Nanobody mutations at the loops and strands of a DUF6935 domain

Target, a DUF6935 domain-containing protein from unclassified Lachnospiraceae: MSAYTFDKLPSTVEEFKACPYLDLKDAHNTFAMFIVALEIFVQNQEAGIECINILRGPVPMSPMDVSFLKERLSDKKYLPMVYLNGATPANNYTPSAPLTIVTKEDPAPQYAGGDNFRRVFVKQEGFDNPRYATFRSKGNDWFIYEYSGILMSVKTPAKEDPWS
Binder, a 120-residue nanobody, as it stands at the outset: QVQLQESGGGSVQAGGSLRLSCVASGSVSGILLMDWYRQAPGKQRELVAGISDSGRTYYGDFVKGRFTISRDNAKNTVYLQMDSLKPEDTAVYYCAALALLSDWELVEYWGHGTQVTVSS

A model of the two together, with the target as the first chain:
Amino acid sequence: MSAYTFDKLPSTVEEFKACPYLDLKDAHNTFAMFIVALEIFVQNQEAGIECINILRGPVPMSPMDVSFLKERLSDKKYLPMVYLNGATPANNYTPSAPLTIVTKEDPAPQYAGGDNFRRVFVKQEGFDNPRYATFRSKGNDWFIYEYSGILMSVKTPAKEDPWS
Amino acid sequence: QVQLQESGGGSVQAGGSLRLSCVASGSVSGILLMDWYRQAPGKQRELVAGISDSGRTYYGDFVKGRFTISRDNAKNTVYLQMDSLKPEDTAVYYCAALALLSDWELVEYWGHGTQVTVSS
């Protein structure tokens, strides 16, 4: 388990690059920074793309990858906040202070796809089953490789739910 | 809970081809890997092919380049393209998934199987 705390999330490419957690030697660090990059993306798509491409390393997003990201996030700008502690459907995904991202170990690392692949897991109140992203190594760095599961739908925030 | 439904089985002459499909539904966000197994009458179930979320594939030794596994993440579907089929490939083919549940329990789910019959 790893925890990443912020007074404020990095909100620009410059702040992202300066973040002390941006150390790709640990896939958990790369995961935490991916959540930050998604929040940057929902505020400024060009800046978010640049940040995500840093985390993708040798394989930047194709036009298809960018289109998928836009599709998943266009009507769910709250989605990155789902991954911060204290964000729940009931409080419209308003995270607790200090802003905290918590990552979990792979419970079955033998199935990650080989020595150059790792998964980083997350569980928050916005979804029932744990989710994960997959990372691929190059040298000592762990780049984000597959993250469609992180972009899946979450429970509807209370202010958008007519039955809440 | 994950439900797996195979399709695409049937009868074919030796040297022919079939394409199996397995569609996952239910709590699919917890799936960690999906595999194809087969079982002929009186034999043990054996791994045919598997594919990870990262797209890494692996095959049983008997496949020898004849089968190709692939995945469509958008449709939660795994495919098995079977070429150069032999009578020895006659079996029930099962889709399997390893899934992580809300309490962090690992559970194996199995489809009902689809019959593949290869006549000489």

Residues are numbered sequentially along each chain, not by an antibody scheme. Every structure and every effect on binding below is computed, taken from how a structure prediction model scores the interface; nothing here is measured.

The target's site combines strand residues K104, R119, F121 and Y132 with loop residues from E105 to G114 and from K123 to P130. In the starting binder, CDR1 places L32 against F121 and Y132, and L33 against Y111. In CDR2, D53 hydrogen-bonds to Y132, while the R56 side chain hydrogen-bonds to the backbone of G113 and also touches F117. In CDR3, L98 meets Y111, L100 meets P107, F121 and P130, W104 spans K104, P107, F121, K123 and P130, and L106 meets A108.

Each variant is compared with the parent, meaning the best design so far. A variant predicted to be better becomes the next parent.

Would D to I at position 53 together with L to W at position 101 help or hurt the interaction with the target?
Result: Hurt, by prediction; the parent stays. In the parent, D53 (CDR2) hydrogen-bonds to the target's Y132 and lies against it, while L101 (CDR3) only grazes N129 and P130. The model places neither new side chain with confidence. Isoleucine's side chain cannot hydrogen-bond, which may be part of the loss, but the two mutations are not separated.

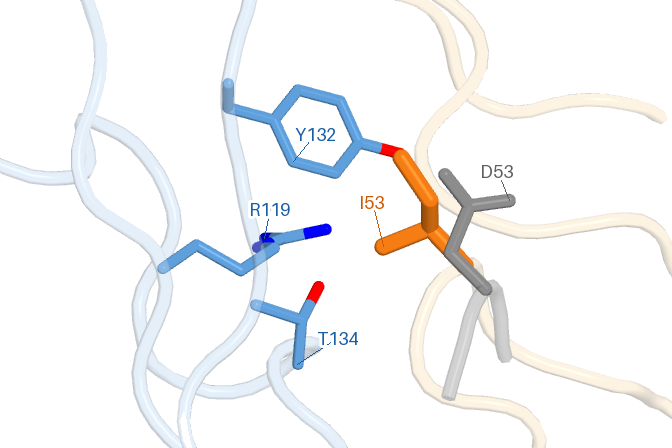
D53I near target residues R119, Y132 and T134, with the old side chain gray, the new one orange and the target's residues blue. The close-ups each come from a single predicted structure, whose polar contacts are dashed; the text goes by what most predictions agree on, which may be fewer bonds.

I would be grateful to learn whether the variant with R to Y at position 56 and L to S at position 100 is expected to keep, gain or lose binding to the target.
Result: Likely to lose binding, so the parent is unchanged. R56 (CDR2) gives up its hydrogen bond to the backbone of G113, and L100 (CDR3) its greasy contact with P107, F121 and P130. Neither replacement has a trustworthy position. Serine is small and polar, a poor match for that hydrophobic patch, so it may contribute; the pair alone cannot say.

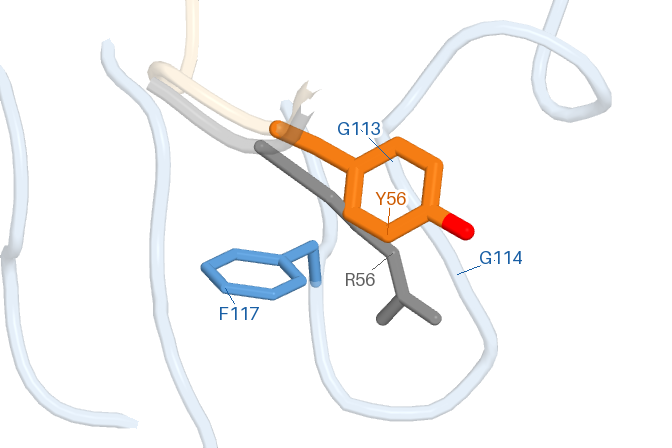
R56Y near target residues G113, G114 and F117.

Is L to A at position 33 with R to F at position 56 something I'd regret ordering, binding-wise?
Result: No, it is predicted to improve binding by a large margin, and it becomes the parent. A33 (CDR1) still touches Y111 despite its smaller side chain. F56 (CDR2) loses the arginine's hydrogen bond but rests against G113. Elsewhere Y58 now meets Y111 and L106 meets P107, while L32 and D53 lose their packing against Y132. An uncharged aromatic ring may suit the surface around G113 better than arginine does, though the share owed to each mutation is unknown.

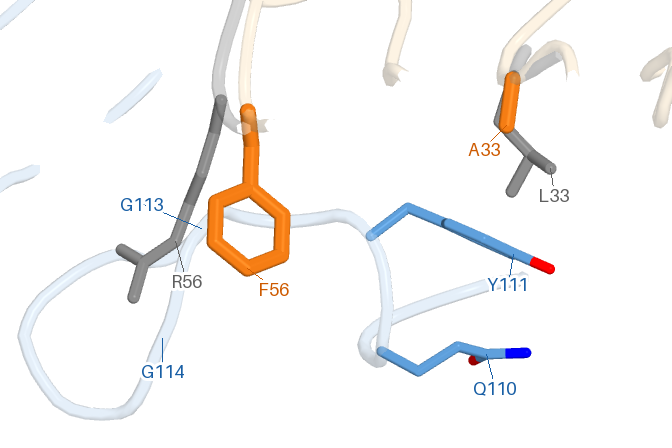
R56F and L33A near target residues Q110, Y111, G113 and G114.

Does the S to K variant at position 54 weaken or strengthen the association of the binder with the target?
Result: Weakens it, according to the model, and the parent is kept. S54 (CDR2) barely reaches Y111 and Y132. K54 lies against Y132 and forms a salt bridge with the target's E146, and D53 gains one with R119; the only listed loss is W104's contact with V122. On paper this looks like a gain, so the contacts do not explain the outcome. New charge pairs do not guarantee a better prediction.

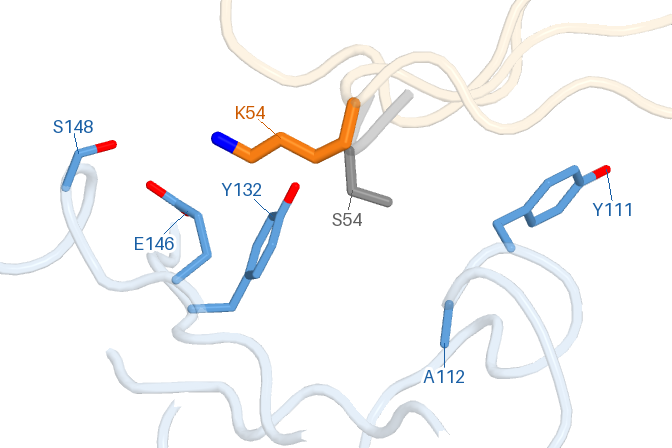
S54K near target residues Y111, A112, Y132, E146 and S148.

Would you expect S to W at position 52 with L to I at position 100 to destabilise the binder–target complex?
Result: Yes, the complex is predicted to be strongly destabilised; the parent stays. S52 (CDR2) sits against Y111, and L100 (CDR3) covers P107, F121 and P130. Neither new residue is placed reliably. Isoleucine is as hydrophobic as leucine, whereas tryptophan is far bulkier than serine, so crowding at position 52 is a reasonable suspicion, but not an isolated one.

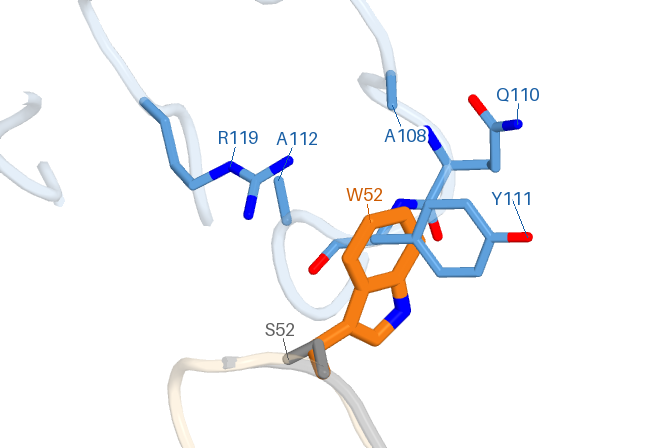
S52W near target residues A108, Q110, Y111, A112 and R119.

Would S to G at position 52 together with F to W at position 56 help or hurt the interaction with the target?
Result: Hurt, in the model's view, so the parent remains. G52 has no side chain and loses its steady contact with Y111. W56 keeps G113 and adds Y111, and D53 regains its packing against Y132. The lost serine contact may matter, but the gains elsewhere leave the result only partly explained, and the mutations were made together.

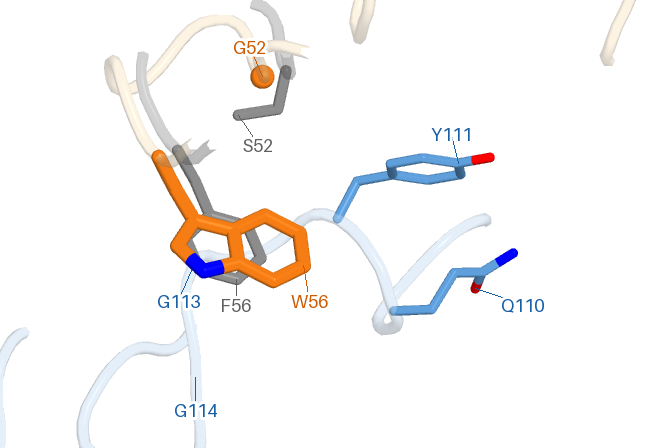
F56W and S52G near target residues Q110, Y111, G113 and G114.

I would be grateful to learn whether the variant with L to I at position 101 and L to E at position 106 is expected to keep, gain or lose binding to the target.
Result: Likely to lose a great deal of binding; the parent is retained. L101 only brushes P130, but L106 (CDR3) lies against P107. Neither new side chain gets a dependable position. Glutamate puts a negative charge where a greasy residue met a proline, a likely mismatch, although L101I could also contribute.

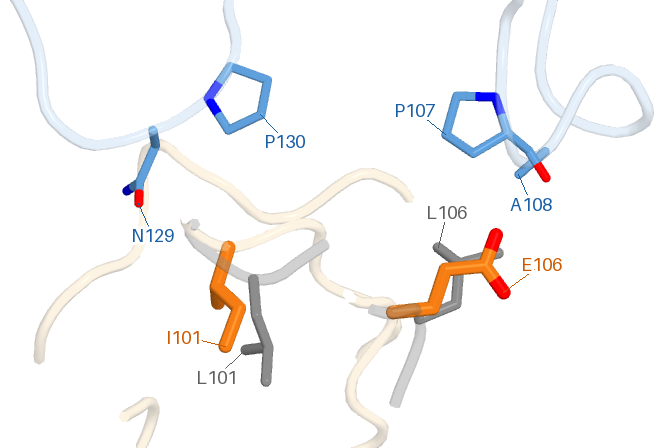
L106E and L101I near target residues P107, A108, N129 and P130.

Is S to I at position 52 with L to I at position 101 something I'd regret ordering, binding-wise?
Result: Probably; predicted binding gets much worse, and the parent stands. S52 contacts Y111 and L101 grazes P130, and the model is unsure of both replacements. Isoleucine is larger than serine and lacks its polar group, so it may fit poorly beside Y111. L101I is present again, so the blame remains shared.

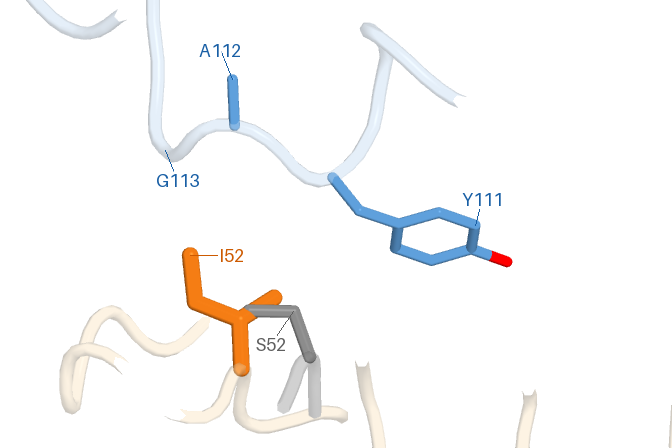
S52I near target residues Y111, A112 and G113.

Does the F to Y variant at position 56 weaken or strengthen the association of the binder with the target?
Result: Does neither, as far as the model can tell, and the parent keeps its F56. Y56 stays against G113 and also reaches Y111. Tyrosine is phenylalanine with a hydroxyl added, so the ring that makes the contact is preserved, which probably explains the even result.

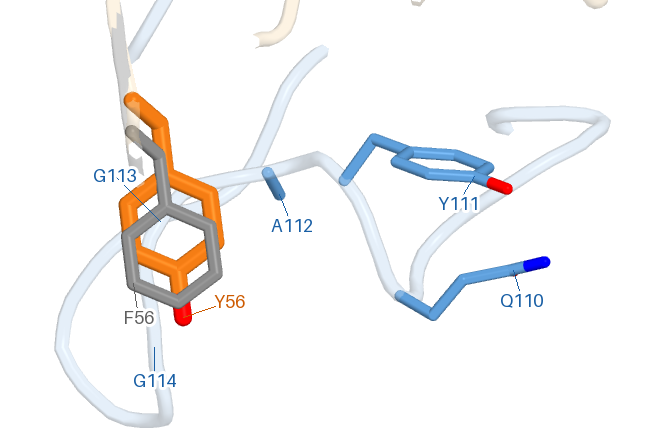
F56Y near target residues Q110, Y111, A112, G113 and G114.

Would you expect D to K at position 35 to destabilise the binder–target complex?
Result: Yes, the complex is predicted to be strongly destabilised, so the parent is unchanged. D35 (CDR1) barely meets Y111, and K35 has no reliable position. So light a contact cannot account for so large a drop. Replacing a short acid with a long base may disturb the surroundings, but that is conjecture.

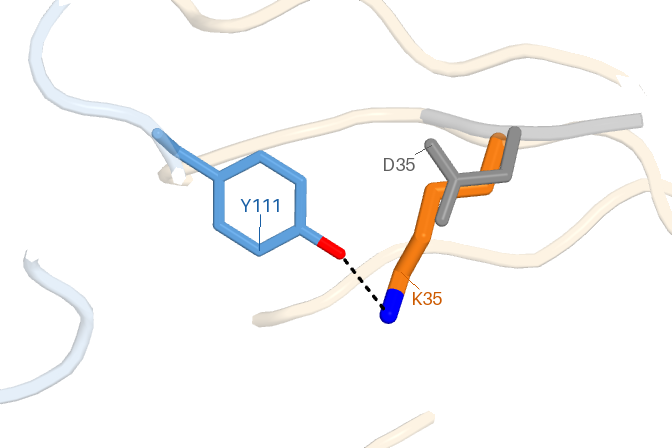
D35K near target residue Y111.

Would D to W at position 53 together with L to R at position 106 help or hurt the interaction with the target?
Result: Hurt, and badly, by prediction; the parent stays. D53 gives up its hydrogen bond to Y132, and L106 its contact with P107. Neither newcomer is confidently placed. Tryptophan lacks the acid's charge, and arginine brings charge to a hydrophobic contact; either could be harmful, and this pair does not tell them apart.

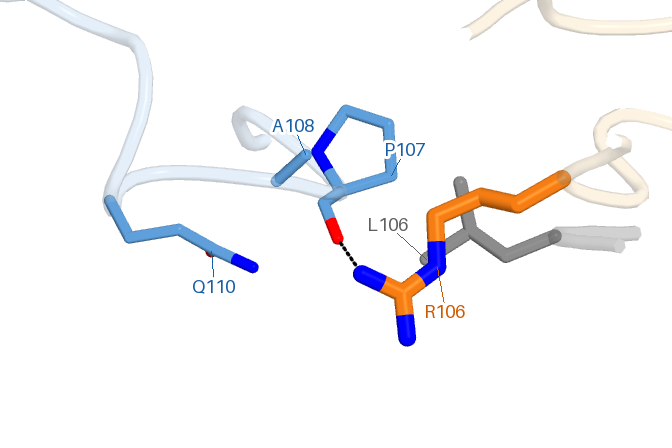
L106R near target residues P107, A108 and Q110.

I would be grateful to learn whether the variant with S to G at position 52 and Y to L at position 58 is expected to keep, gain or lose binding to the target.
Result: Likely to gain binding, and it becomes the parent. G52 now only skims Y111, but L58 (CDR2) lies against both Q110 and Y111. D53 forms a salt bridge with R119 and packs against Y132, while L98 loses Y111. The acid pairing with a basic target residue is a plausible source of the gain. How much comes from G52 and how much from L58 is not resolved.

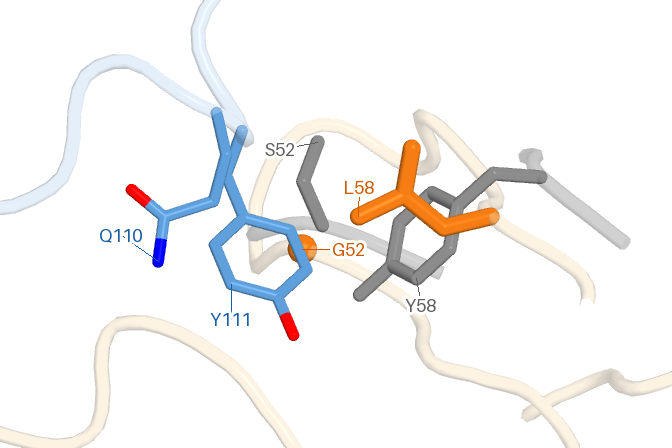
Y58L and S52G near target residues Q110 and Y111.

Is L to W at position 98 something I'd regret ordering, binding-wise?
Result: Probably; predicted binding gets much worse, and the parent is kept. L98 (CDR3) merely brushes A108, and W98 has no steady contact with the target. Losing so little cannot explain so much. Tryptophan's extra bulk may be hard to accommodate here, but the contacts do not show it.

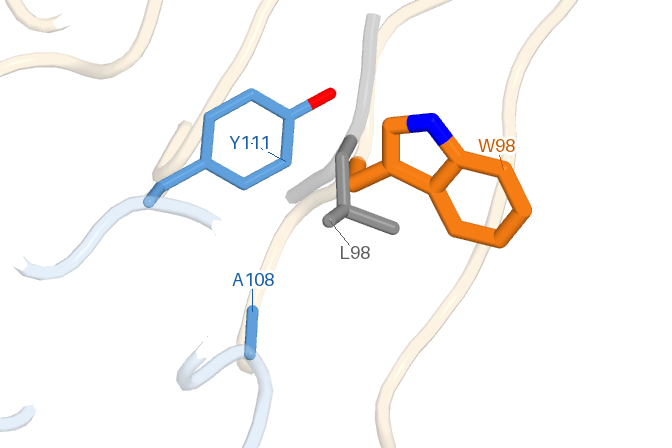
L98W near target residues A108 and Y111.

Does the L to Y variant at position 106 weaken or strengthen the association of the binder with the target?
Result: Strengthens it, by prediction, and Y106 joins the parent. L106 touches P107 alone; Y106 lies against both P107 and P130. L32 also gains P107, while L100 gives up P107 and F121. An aromatic ring often pairs well with prolines, which likely helps here, and as the only mutation it takes the credit.

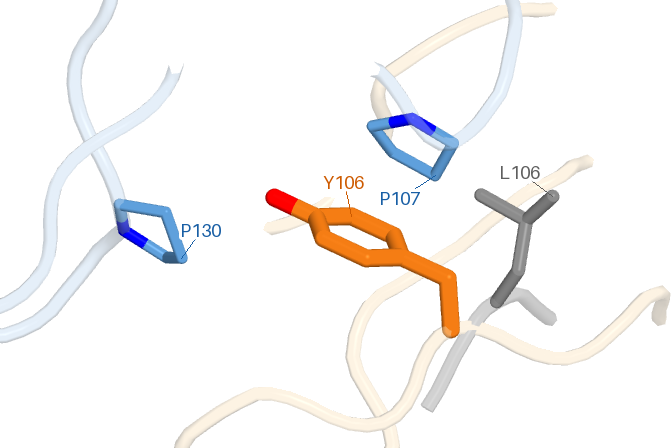
L106Y near target residues P107 and P130.

Would you expect G to V at position 52 with F to N at position 56 to destabilise the binder–target complex?
Result: Yes, the complex is predicted to be strongly destabilised; the parent stays. V52 gains a contact with Y111, but N56 only grazes Y111 and no longer meets G113. D53 also loses its salt bridge with R119 and its packing against Y132. Small, polar asparagine cannot replace an aromatic ring, a probable cause, though V52 may have a part.

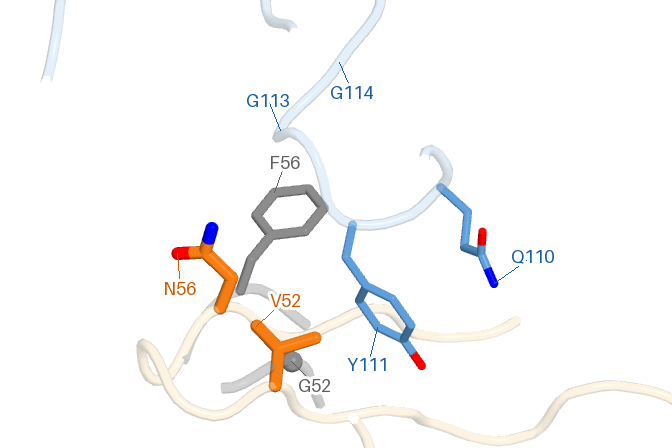
F56N and G52V near target residues Q110, Y111, G113 and G114.

Would D to W at position 35 together with W to Q at position 104 help or hurt the interaction with the target?
Result: Hurt, severely, in the prediction, and the parent is retained. D35 now hydrogen-bonds to Y111, and W104 (CDR3) covers K104, F121 and P130. Both replacements are left without a confident position. Glutamine has no ring to spread over that surface, so its loss of coverage is a likely factor, with D35W possibly another.

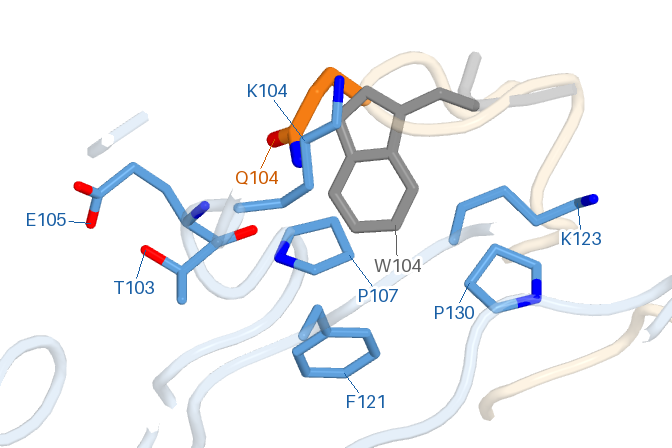
W104Q near target residues T103, K104, E105, P107, F121, K123 and P130.

I would be grateful to learn whether the variant with F to W at position 56 and W to F at position 104 is expected to keep, gain or lose binding to the target.
Result: Likely to keep it, with no clear change, so the parent is not replaced. W56 still meets Y111 and G113. F104 still covers K104, F121 and P130, and adds P107. Both positions exchange one aromatic residue for another, which probably explains why so little moves.

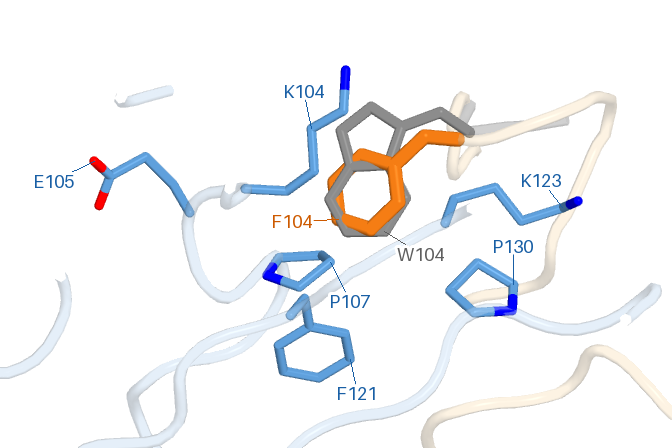
W104F near target residues K104, E105, P107, F121, K123 and P130.

Is D to K at position 53 with S to N at position 54 something I'd regret ordering, binding-wise?
Result: Probably; predicted binding gets much worse, and the parent stands. D53 holds a salt bridge with R119 and a hydrogen bond to Y132, whereas S54 has only slight contacts. Neither new side chain is placed confidently. Lysine would set a positive charge near the positive R119, a likely clash of charges, though S54N is not tested alone.

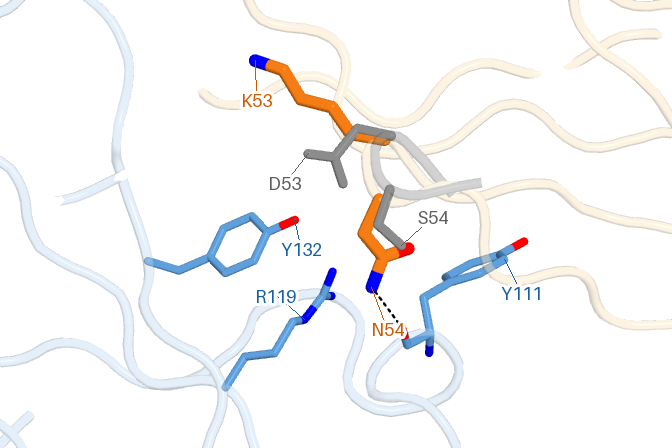
S54N and D53K near target residues Y111, R119 and Y132.

The last parent is therefore the best design overall, predicted to bind far better than the starting one. It carries L33A, S52G, R56F, Y58L and L106Y: QVQLQESGGGSVQAGGSLRLSCVASGSVSGILAMDWYRQAPGKQRELVAGIGDSGFTLYGDFVKGRFTISRDNAKNTVYLQMDSLKPEDTAVYYCAALALLSDWEYVEYWGHGTQVTVSS

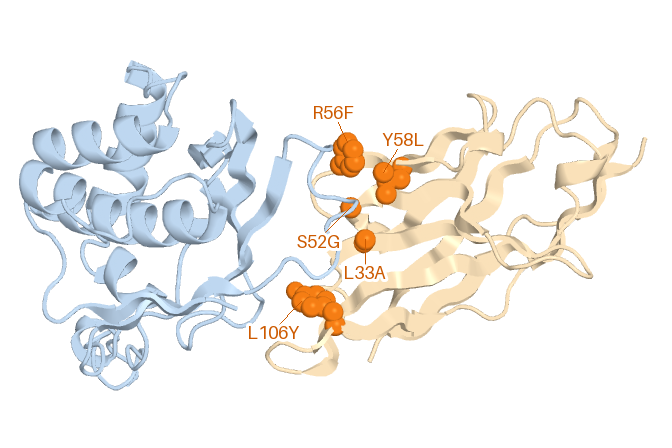
The whole final complex, with the target pale blue, the binder pale orange and the side chains that differ from the start shown as orange spheres.

What does this target want from a binder, as far as the predictions go? They favor an acid at position 53, facing R119 and Y132: isoleucine, tryptophan and lysine all come with losses, each time beside a second mutation. They favor an aromatic residue at position 56, against Y111 and G113, where phenylalanine and tyrosine score alike. They also favor a broad aromatic at position 104, over K104, F121 and P130, and tyrosine at position 106, between P107 and P130, where the variants with charged residues fare badly.

Other positions need more caution. Leucine at 58 and glycine at 52 arrive together in a better design, yet glycine at 52 also appears in a worse one, so its value depends on its neighbours or remains unclear. Bulkier residues at 52 appear only in variants that do much worse. Leucine at 100, now against P130, and leucine at 101 are best left alone, since every variant that changes them loses, though never by that change alone. The predictions also favor keeping D35 and L98, even though the contacts explain little of why. S29's backbone hydrogen bond to N129 comes and goes between predictions, so little should rest on it.

What to avoid, then, is charge against the prolines, a base in place of D53, and small polar residues where an aromatic ring covers the surface. An added salt bridge, as with K54, is no promise of a better predicted complex.